# Reading a Lysine-Rich Face: An Antibody Fv on a Bacterial EIIB Domain

Start with one residue, Lys20. It sits on a helix of the target, and in the starting model three binder aspartates, H:Asp54, H:Asp56 and H:Asp58, all form salt bridges with it. Around it lie more lysines (Lys19, Lys27, Lys28), the greasy Leu24 and, across the site, a second helix running from Pro90 through Ile91 to Lys95.

The target is a PTS EIIB type-3 domain-containing protein from Bacillota; the sequence may be one domain of it. The binder is an antibody Fv. H: and L: mark its heavy and light chains, and residues without a prefix belong to the target. Numbering simply runs along each chain shown.

Every structure and every effect on binding described here is computed; nothing was measured.

Target: MKEVLLLCNAGMSSSMIAKKITELLQKKGEDINVTSTTAMANESLFDEKHYDLLLISPQVRMLFNDIKKIADQNNSNIAQVTFDAYAPTPIALEKLSKIILENI

Starting binder: VH: QVQLQESGPGLVKPSQTLSLSCTVSGGSITADFTTWSWIRQYPGKGLEWIGYIDYDGDTIYNPSLKSRITISQHTSENQFSLKLNSVTVADTAVYYCAREQLDVEEPSVDVIWGQGTMVTVSS VL: QSVLTQPPSASGSPGQSVTISCTGTSSDVEGFYVVSWYQHHPGKAPKLIISEVSKRQSGVPDRFSGSKSGNTASLTVSGLQAEDEAEYYCSSYIDDATLVFGGGTKLTVL

Co-folded model of the target and the binder:
């Protein structure tokens, strides 16, 4: 099972998005789990487990380069979530699934 | 083919609760990757989104109305509902229900609206 | 005021083209650009005609097209016909997954 971490800002619906995108990916036959956490640009992102892909939410897009350095050090891919893919709606979830599949 | 039909009282008094139902035919209220929305249109004015409930039972409401709204699924009747508390004349509108669905097998999104029902808030 | 601004009216003669604009306002938020267009003839249900800026829905004639440049989306109706006389609304999601509609544009075919 591949592990994906969605990095977001507090107060966003990120846990809802993570749950629903996991459901969509599994319905598509992909063995991928998505969880979310508050964005931070340090090694603690990998304290609990390895992540195959880090997703940067639009709200924290300014952290992309800092987090990319950490992802590279931990053999993790990274992708920026576009604003049109960052909602718990069917249209946005379909776009997010494509971002995940293209970058994992 | 899926069709949506709004139902409820045409007239509601101020301070009461507006209750509407949307009956789904030709499909299931529990269809995966589906959102069930309420939208309204003021007389001679534009559209305002009220909120939605999805297939997991999660709701998102328009922040300007959030304190007065409840959207619920009624699986046994194949319906979803809107309750809007403490109505005023400003809530007079045509109320629409709508469905947005993702086809996971052939990725495409389909959107269907009901015909709408007029609700007047008046003494 | 709506966060999506449309002109209140537009008009054209049969056979001509008309473009309706939809402009998002934001200084610090991007991504009001998952733009959809709805056609609404009075007394009927609104009909989605364009999604995802430019994706024409099934059964919608090729003369309807959508585009976006910067924070402005456009609906273009070419080869204008009498049946195109309707109200046109743009919509988009915003940061908190809230759906918003533009104020609408009444298109008149002269």
């Amino acid at each position: 099972m591949k592990e994906v971490l969605l990095l977001c800002n507090a107060g966003m619906s990120s846990s809802m998005i993570a749950k629903k995108i996991t459901e969509l990916l599994q319905k598509k036959g992909e063995d991928i789990n998505v969880t979310s956490t508050t964005a931070m640009a340090n090694e603690s992102l990998f304290d609990e487990k390895h992540y195959d892909l880090l997703l940067i939410s639009p709200q924290v897009r300014m952290l992309f380069n800092d987090i990319k350095k950490i992802a590279d050090q931990n053999n993790s891919n990274i992708a920026q979530v576009t604003f049109d893919a960052y909602a718990p709606t069917p249209i946005a979830l379909e776009k997010l699934s494509k971002i995940i599949l293209e970058n994992i | 083919q899926v069709q949506l039909q709004e139902s409820g009282p045409g007239l509601v008094k101020p301070s009461q609760t507006l209750s509407l139902s949307c009956t789904v035919s030709g499909g299931s209220i529990t269809a995966d990757f589906t959102t069930w929305s309420w939208i309204r249109q003021y007389p001679g004015k534009g559209l305002e989104w009220i909120g939605y409930i999805d297939y997991d039972g999660d709701t998102i409401y328009n922040p300007s109305l959030k304190s007065r709204i409840t959207i619920s699924q009624h699986t046994s009747e194949n319906q979803f509902s809107l309750k809007l508390n403490s109505v005023t004349v400003a809530d007079t509108a045509v109320y629409y229900c709508a469905r947005e669905q993702l086809d996971v097998e052939e990725p495409s999104v389909d959107v269907i609206w009901g015909q709408g029902t007029m609700v007047t808030v008046s003494s | 005021q709506s966060v999506l601004t449309q002109p209140p009216s537009a008009s054209g003669s049969p056979g001509q083209s008309v473009t309706i604009s939809c402009t998002g306002t934001s200084s610090d938020v991007e991504g009001f650009y998952v733009v959809s267009w709805y056609q609404h003839h009075p007394g009927k249900a609104p009909k989605l005609i364009i999604s995802e800026v430019s994706k024409r829905q099934s059964g919608v004639p090729d003369r309807f097209s959508g585009s976006k440049s910067g924070n402005t989306a456009s609906l273009t109706v070419s080869g204008l016909q009498a049946e195109d006389e309707a109200e046109y609304y743009c919509s988009s999601y915003i940061d908190d997954a809230t759906l918003v509609f533009g104020g609408g544009t009444k298109l008149t075919v002269l």

Each variant changes the current lead, the best design so far, and replaces it only if predicted to bind better.

## CDR-H1 and the Leu24 helix

Can I order H:Phe33His, H:Asp58Ser, L:Glu52Asp and L:Ala97Val together without worrying about losing binding? H:Phe33, in CDR-H1, packs against Glu23, Leu24 and Lys27. H:Asp58, in CDR-H2, packs on Met16 and Lys20 and pairs with Lys20's charge. L:Glu52, in CDR-L2, touches Ile91 and forms a salt bridge with Lys95. L:Ala97, in CDR-L3, grazes Ala87 and Pro88.

Result: No, binding is predicted to drop sharply, and the current lead stays. The model finds no trustworthy placement for this variant, so contacts cannot explain the fall. One plausible factor is the loss of H:Asp58's negative charge opposite Lys20, but four changes came together.

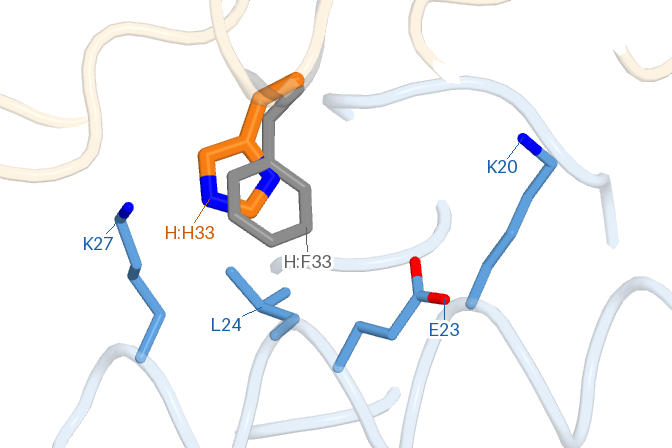
Close-up of H:Phe33His, with the old side chain gray, the new one orange and target residues Lys20, Glu23, Leu24 and Lys27 blue. Throughout, dashed lines are the polar contacts of just the one model drawn; the text goes by what most predictions agree on, which may be fewer bonds.

How would binding to the target shift if the binder took on H:Val111Tyr and L:Phe32Asp? The first is in CDR-H3, the second in CDR-L1, and neither original residue has a steady contact with the target.

Result: It would probably strengthen, by a plain margin in the prediction, and this variant becomes the current lead. H:Tyr111 now lightly touches Ile91, and L:Asp32 lightly touches Phe83. Contacts this faint don't account for the gain, and nothing here separates one change from the other.

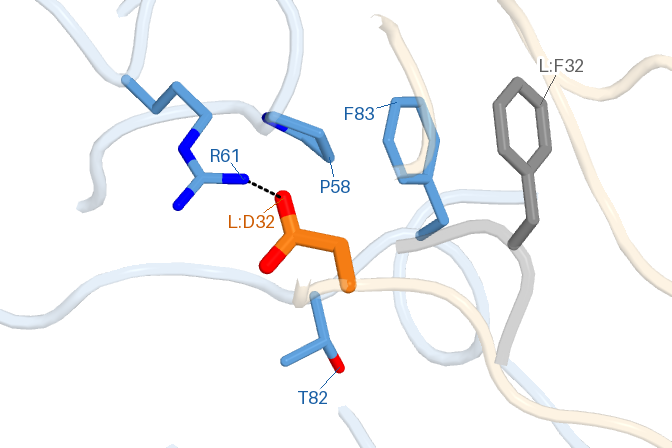
Close-up of L:Phe32Asp, the old binder laid onto the new pose, with target residues Pro58, Arg61, Thr82 and Phe83.

Consider H:Tyr52Phe, H:Leu102Phe, L:Asp32Leu and L:Glu52His. Do they raise, lower, or preserve binding to the target? H:Tyr52 (CDR-H2) rests on Pro88 and Thr89. H:Leu102 (CDR-H3) packs among Leu24, Pro90 and Glu94. L:Asp32 grazes Phe83, while L:Glu52 packs on Lys95 and pairs with its charge.

Result: They lower it, by a large predicted margin, and the current lead stays. Again there is no reliable pose to read. The two light-chain changes remove acids from a site rich in lysine, which may contribute, but the larger ring at H:102 could matter just as much.

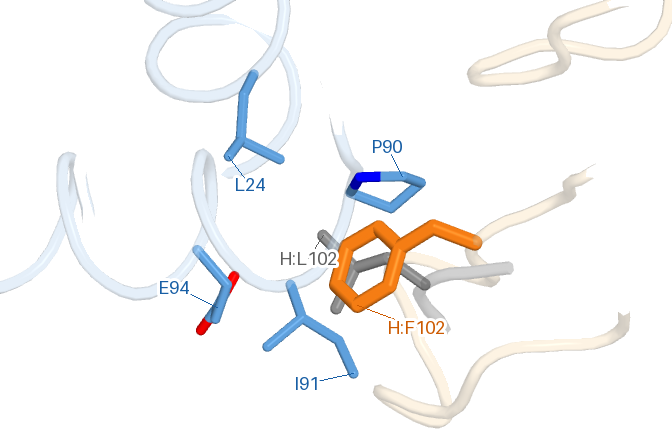
Close-up of H:Leu102Phe, with target residues Leu24, Pro90, Ile91 and Glu94.

## CDR-H3 between Leu24 and Pro90

Determine whether the H:Pro107Ser, L:Asp28Glu variant retains, exceeds, or falls short of the binding of the current lead. H:Pro107, in CDR-H3, makes only slight contact with Lys28 and Glu94. L:Asp28, in CDR-L1, has no steady target contact.

Result: It exceeds it, plainly, in the prediction, and becomes the current lead. Yet the contacts hardly move: H:Ser107 grazes the same two residues, and L:Glu28 still touches nothing steadily. A polar serine may simply sit more comfortably than proline beside two charged residues, though the model shows no new bond to prove it.

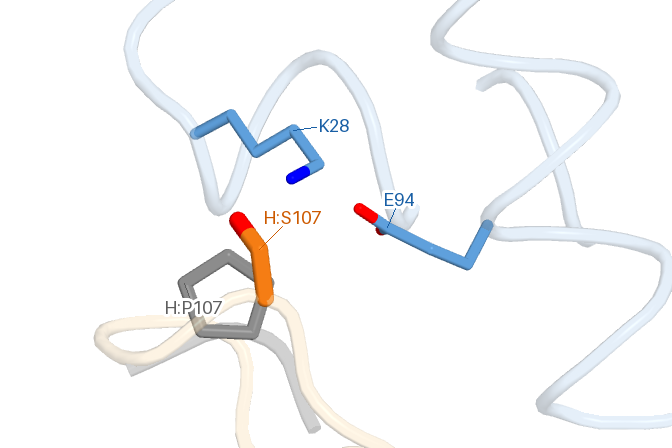
Close-up of H:Pro107Ser, with target residues Lys28 and Glu94.

Would H:Phe33Trp, H:Val104Gly, L:Asp95Tyr and L:Ala97Leu leave the binder binding the target any differently from the current lead? H:Phe33 packs on Glu23, Leu24 and Lys27; H:Val104, in CDR-H3, on Leu24 and Lys27. In CDR-L3, L:Asp95 hydrogen-bonds to Gln59 and L:Ala97 packs on Ala87.

Result: Yes, much more weakly, by prediction, so the current lead stays. H:Trp33 now reaches Pro90 and Leu93 but leaves Glu23, and H:Gly104 touches nothing steadily. L:Tyr95 packs on Gln59 and Phe83, keeping a hydrogen bond to Gln59 only through its backbone, while L:Leu97 spreads over Ser13, Ile17, Tyr86, Ala87 and Pro88. Elsewhere, H:Thr35 and H:Glu100 come off Pro90, and H:Glu100 loses its bond to Ile91's backbone. The added bulk probably displaces better contacts: more touching isn't always better binding.

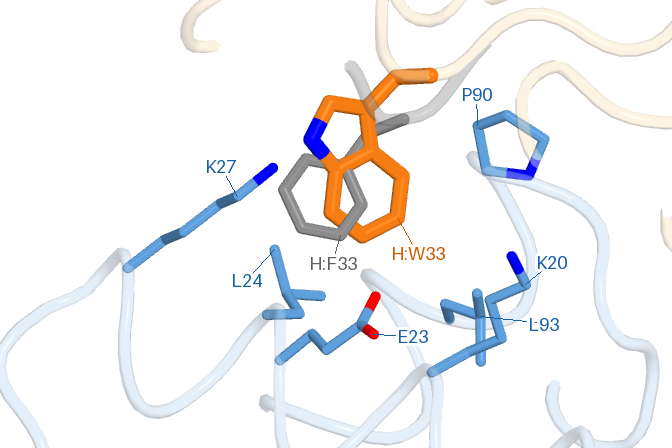
Close-up of H:Phe33Trp, with target residues Lys20, Glu23, Leu24, Lys27, Pro90 and Leu93.

Can I order H:Glu100Phe with H:Leu102Tyr without worrying about losing binding? Both lie in CDR-H3. H:Glu100 packs on Pro90 and Ile91, and its side chain hydrogen-bonds to Ile91's backbone. H:Leu102 fills the space by Leu24, Pro90 and Glu94.

Result: No, the prediction is a large drop, and the current lead stays. No dependable pose emerges. Phenylalanine cannot replace the glutamate's hydrogen bond, a likely part of the cost, though the tyrosine may share the blame.

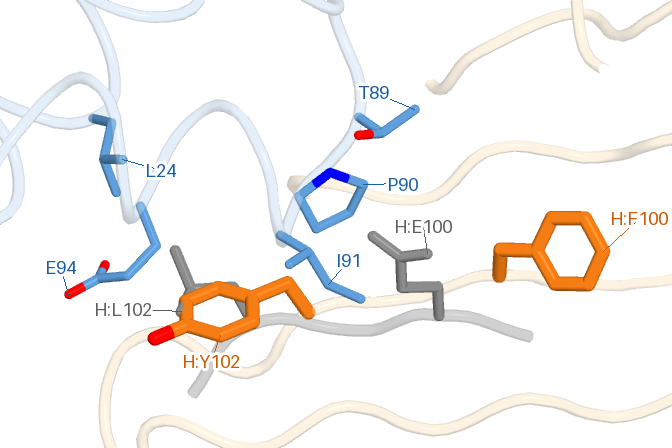
Close-up of H:Leu102Tyr and H:Glu100Phe, with target residues Leu24, Thr89, Pro90, Ile91 and Glu94.

## CDR-H2, the lysines and the light-chain edge

How would binding shift if the binder took on H:Tyr55Lys and H:Val109Trp? H:Tyr55, in CDR-H2, hydrogen-bonds to Glu23. H:Val109, in CDR-H3, packs on Ile91.

Result: It would probably not shift, so the current lead stays. H:Lys55 finds no steady partner, and L:Glu52 loses its packing on Lys95, but H:Trp109 covers both Pro90 and Ile91. That wider aromatic packing may offset the losses.

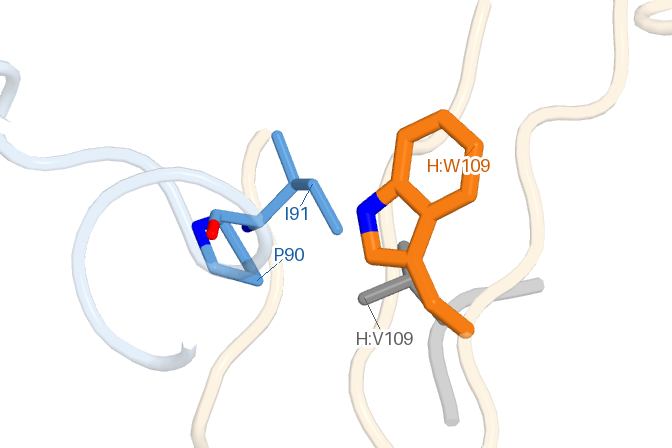
Close-up of H:Val109Trp, with target residues Pro90 and Ile91.

Consider H:Tyr52Leu, H:Glu100Ile, L:Glu52Leu and L:Tyr93Leu. Do they raise, lower, or preserve binding? H:Tyr52 packs on Pro88 and Thr89, H:Glu100 on Pro90 and Ile91 with its bond to Ile91's backbone, and L:Glu52 pairs with Lys95. L:Tyr93, in CDR-L3, packs on Ala87 and hydrogen-bonds to Thr89.

Result: They lower it, plainly, in the prediction, and the current lead stays. H:Leu52 only brushes Thr89, H:Ile100 keeps Pro90 alone, L:Leu52 skims Ile91, Glu94 and Lys98, and L:Leu93 moves to Asp84 and Ala92. H:Ser107 gains a hydrogen bond to Lys28, but greasy side chains cannot restore the lost polar and charged pairings, which is the likeliest reason.

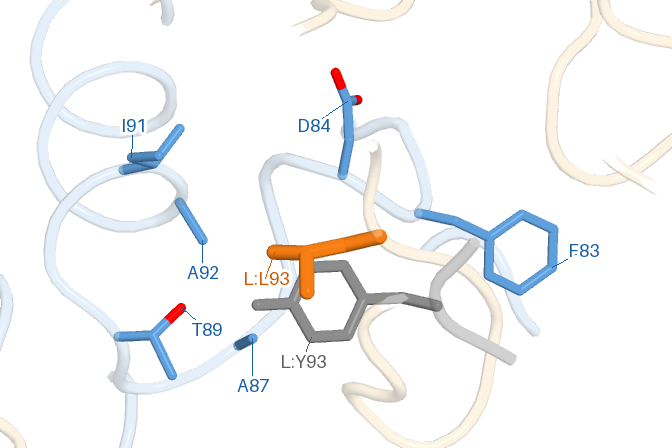
Close-up of L:Tyr93Leu, with target residues Phe83, Asp84, Ala87, Thr89, Ile91 and Ala92.

Determine whether the H:Asp58Met, H:Val109Leu variant retains, exceeds, or falls short of the current lead's binding. H:Asp58 packs on Met16 and Lys20 and pairs with Lys20; H:Val109 packs on Ile91.

Result: It falls short, plainly, by prediction, and the current lead stays. H:Met58 keeps Met16 but not Lys20, while H:Leu109 adds Pro90. H:Ser107 gains a bond to Lys28; H:Ile60 loses Met16 and L:Tyr93 loses Ala87. Methionine has no charge to offer Lys20, and that probably hurts.

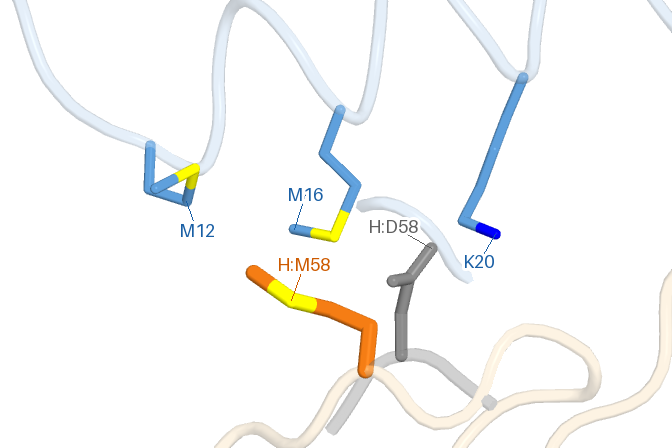
Close-up of H:Asp58Met, with target residues Met12, Met16 and Lys20.

Would H:Asp32Glu and L:Asp32Glu leave the binder binding any differently from the current lead? H:Asp32, in CDR-H1, lies lightly against Lys27, and L:Asp32 lightly against Phe83.

Result: No, essentially no differently, the model expects, and the current lead stays. H:Glu32 forms a salt bridge with Lys27, and L:Glu32 packs on Phe83. L:Glu28's backbone also bonds to Arg61 and L:Val29 meets Phe83, while H:Tyr52 leaves Pro88. Both changes keep the negative charge, which may be why so little changes overall.

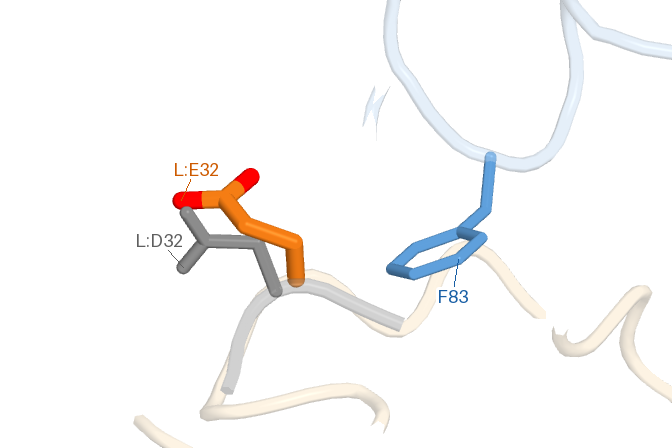
Close-up of L:Asp32Glu, with target residue Phe83.

## CDR-H1 beside Glu23

Can I order H:Phe33Trp with H:Ser107Asp without worrying about losing binding? H:Phe33 still packs on Glu23, Leu24 and Lys27, and H:Ser107 grazes Lys28 and Glu94.

Result: No, binding is predicted to fall sharply, and the current lead stays. H:Trp33 keeps Glu23 and Leu24 but loses Lys27, and H:Tyr55 drops its bond to Glu23. H:Asp107 pairs with Lys98 yet crowds Glu94, and that clash of like charges may cost more than the new pair returns.

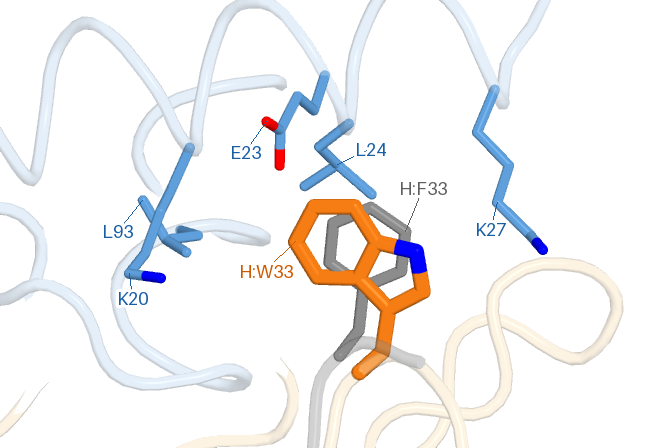
Close-up of H:Phe33Trp, with target residues Lys20, Glu23, Leu24, Lys27 and Leu93.

How would binding shift if the binder took on H:Asp56Met and H:Glu100Phe? H:Asp56, in CDR-H2, pairs with Lys20 but sits near like-charged Glu23. H:Glu100 holds Pro90, Ile91 and Ile91's backbone.

Result: It would likely weaken, by a plain predicted margin, and the current lead stays. H:Met56 packs on Lys19, Lys20 and Glu23, but H:Phe100 barely meets Pro90. H:Val109 gains Pro90, while H:Thr35 loses Thr89, H:Tyr52 loses Pro88 and H:Asp58 loses its packing on Lys20. Two acids with polar partners are gone, and the new packing seems not to compensate.

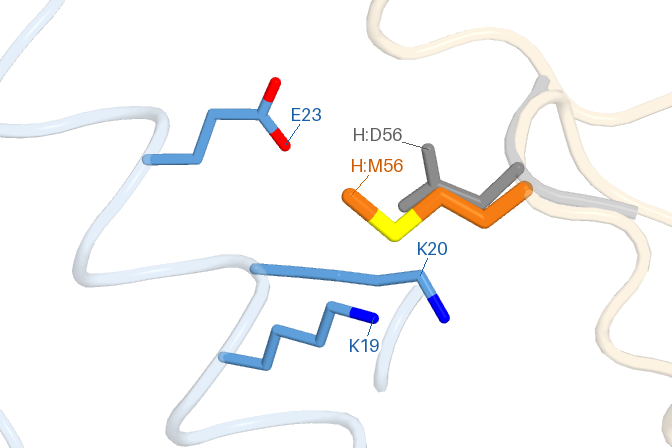
Close-up of H:Asp56Met, with target residues Lys19, Lys20 and Glu23.

Consider H:Phe33Leu with L:Tyr93Thr. Does the pair raise, lower, or preserve binding? H:Phe33 packs on Glu23, Leu24 and Lys27; L:Tyr93 packs on Ala87 and bonds to Thr89.

Result: It lowers it, plainly, in the prediction, and the current lead stays. H:Leu33 holds only Leu24, and L:Thr93 merely grazes Ala87. H:Thr35 leaves Thr89, H:Tyr55 loses its bond to Glu23, and H:Glu100 comes off Pro90. Leucine is smaller than phenylalanine and probably covers too little here.

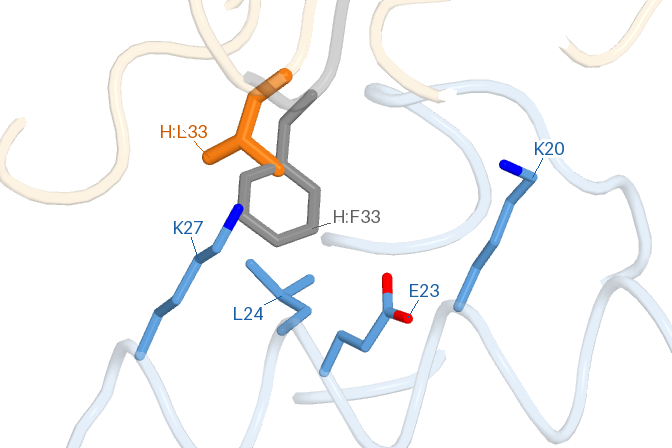
Close-up of H:Phe33Leu, with target residues Lys20, Glu23, Leu24 and Lys27.

## Thr89, Pro90 and the loops nearby

Determine whether the H:Thr35Ile, L:Glu30Gly, L:Tyr93Ala, L:Asp96Asn variant retains, exceeds, or falls short of the current lead's binding. H:Thr35, in CDR-H1, packs on Thr89 and Pro90. L:Glu30, in CDR-L1, grazes Arg61. L:Tyr93 packs on Ala87 and bonds to Thr89, and L:Asp96, in CDR-L3, grazes Ser13.

Result: It exceeds it, plainly, by prediction, and becomes the current lead. H:Ile35 keeps both neighbours, and L:Asn96 now packs on Ser13 and hydrogen-bonds to it. L:Gly30 and L:Ala93 touch nothing steadily; H:Tyr52 loses Pro88, H:Ile60 loses Met16 and L:Ala97 loses Ala87. The new bond to Ser13 may help, but four changes share the credit.

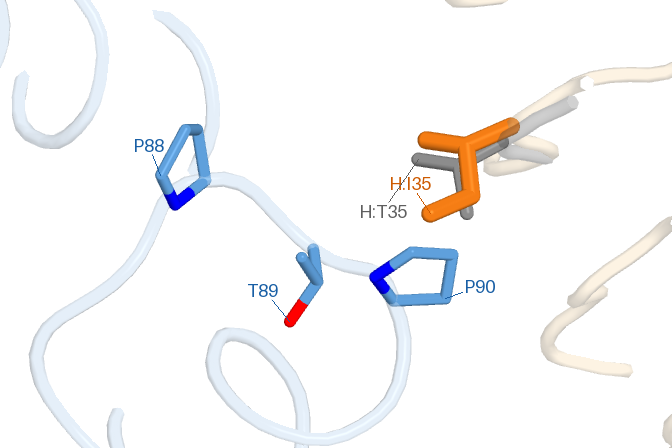
Close-up of H:Thr35Ile, with target residues Pro88, Thr89 and Pro90.

Would H:Phe33Glu and L:Asp95Ala leave the binder binding any differently from the current lead? H:Phe33 packs on Glu23, Leu24 and Lys27, and L:Asp95 hydrogen-bonds to Gln59.

Result: Yes, far more weakly, the model predicts, and the current lead stays. No trustworthy pose forms. A glutamate at H:33 would bring negative charge near Glu23 and give up the ring's packing on Leu24, a plausible cause, though alanine also forfeits the bond to Gln59.

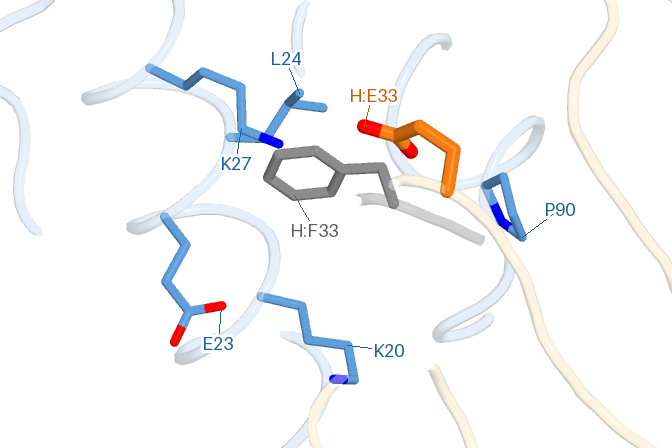
Close-up of H:Phe33Glu, with target residues Lys20, Glu23, Leu24, Lys27 and Pro90.

## What this target wants from a binder

The overall best is the last variant carried forward, with H:Thr35Ile, H:Pro107Ser, H:Val111Tyr, L:Asp28Glu, L:Glu30Gly, L:Phe32Asp, L:Tyr93Ala and L:Asp96Asn. It is predicted to bind far better than the start, through an interface modelled with moderate confidence.

Final binder: VH: QVQLQESGPGLVKPSQTLSLSCTVSGGSITADFTIWSWIRQYPGKGLEWIGYIDYDGDTIYNPSLKSRITISQHTSENQFSLKLNSVTVADTAVYYCAREQLDVEESSVDYIWGQGTMVTVSS VL: QSVLTQPPSASGSPGQSVTISCTGTSSEVGGDYVVSWYQHHPGKAPKLIISEVSKRQSGVPDRFSGSKSGNTASLTVSGLQAEDEAEYYCSSAIDNATLVFGGGTKLTVL

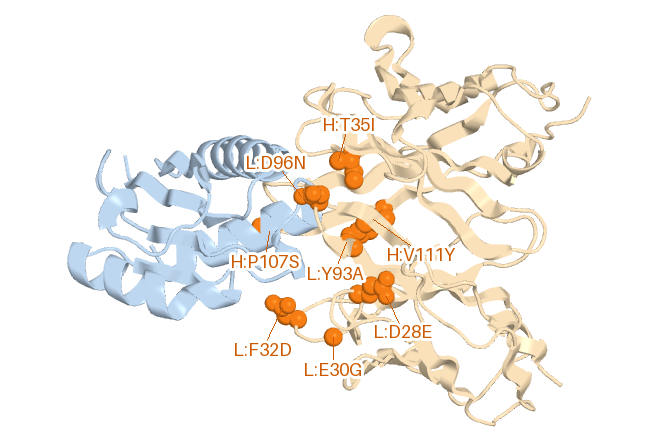
The whole final complex, target pale blue and binder pale orange, with the side chains that differ from the start as orange spheres.

The predictions favor phenylalanine at H:33, against Glu23, Leu24 and Lys27. Histidine, tryptophan, leucine and glutamate there all came with losses, though always beside other changes. They also favor leucine at H:102, by Leu24 and Pro90, over either larger aromatic tried.

For the lysines, they favor acids: aspartate at H:56 and H:58 for Lys20, and glutamate at L:52 for Lys95. Either acid seems to serve at H:32, near Lys27, and at L:32, where aspartate pairs with Arg61 in the final model. Glutamate at H:100 looks valuable for its bond to Ile91's backbone; phenylalanine and isoleucine there came only with losses.

Some places look more forgiving. H:55 and H:109 accepted lysine and tryptophan together without a predicted change, and L:93 could become alanine within a winning group. Small polar residues fit the best design at H:107, near Glu94, and at L:96, near Ser13.

What to avoid, by these predictions, is trading the acids that face lysines for greasy side chains, placing an acid against Glu94, or adding bulk merely to touch more of the target. Since most changes came in groups, treat each lesson as a lead to test one residue at a time.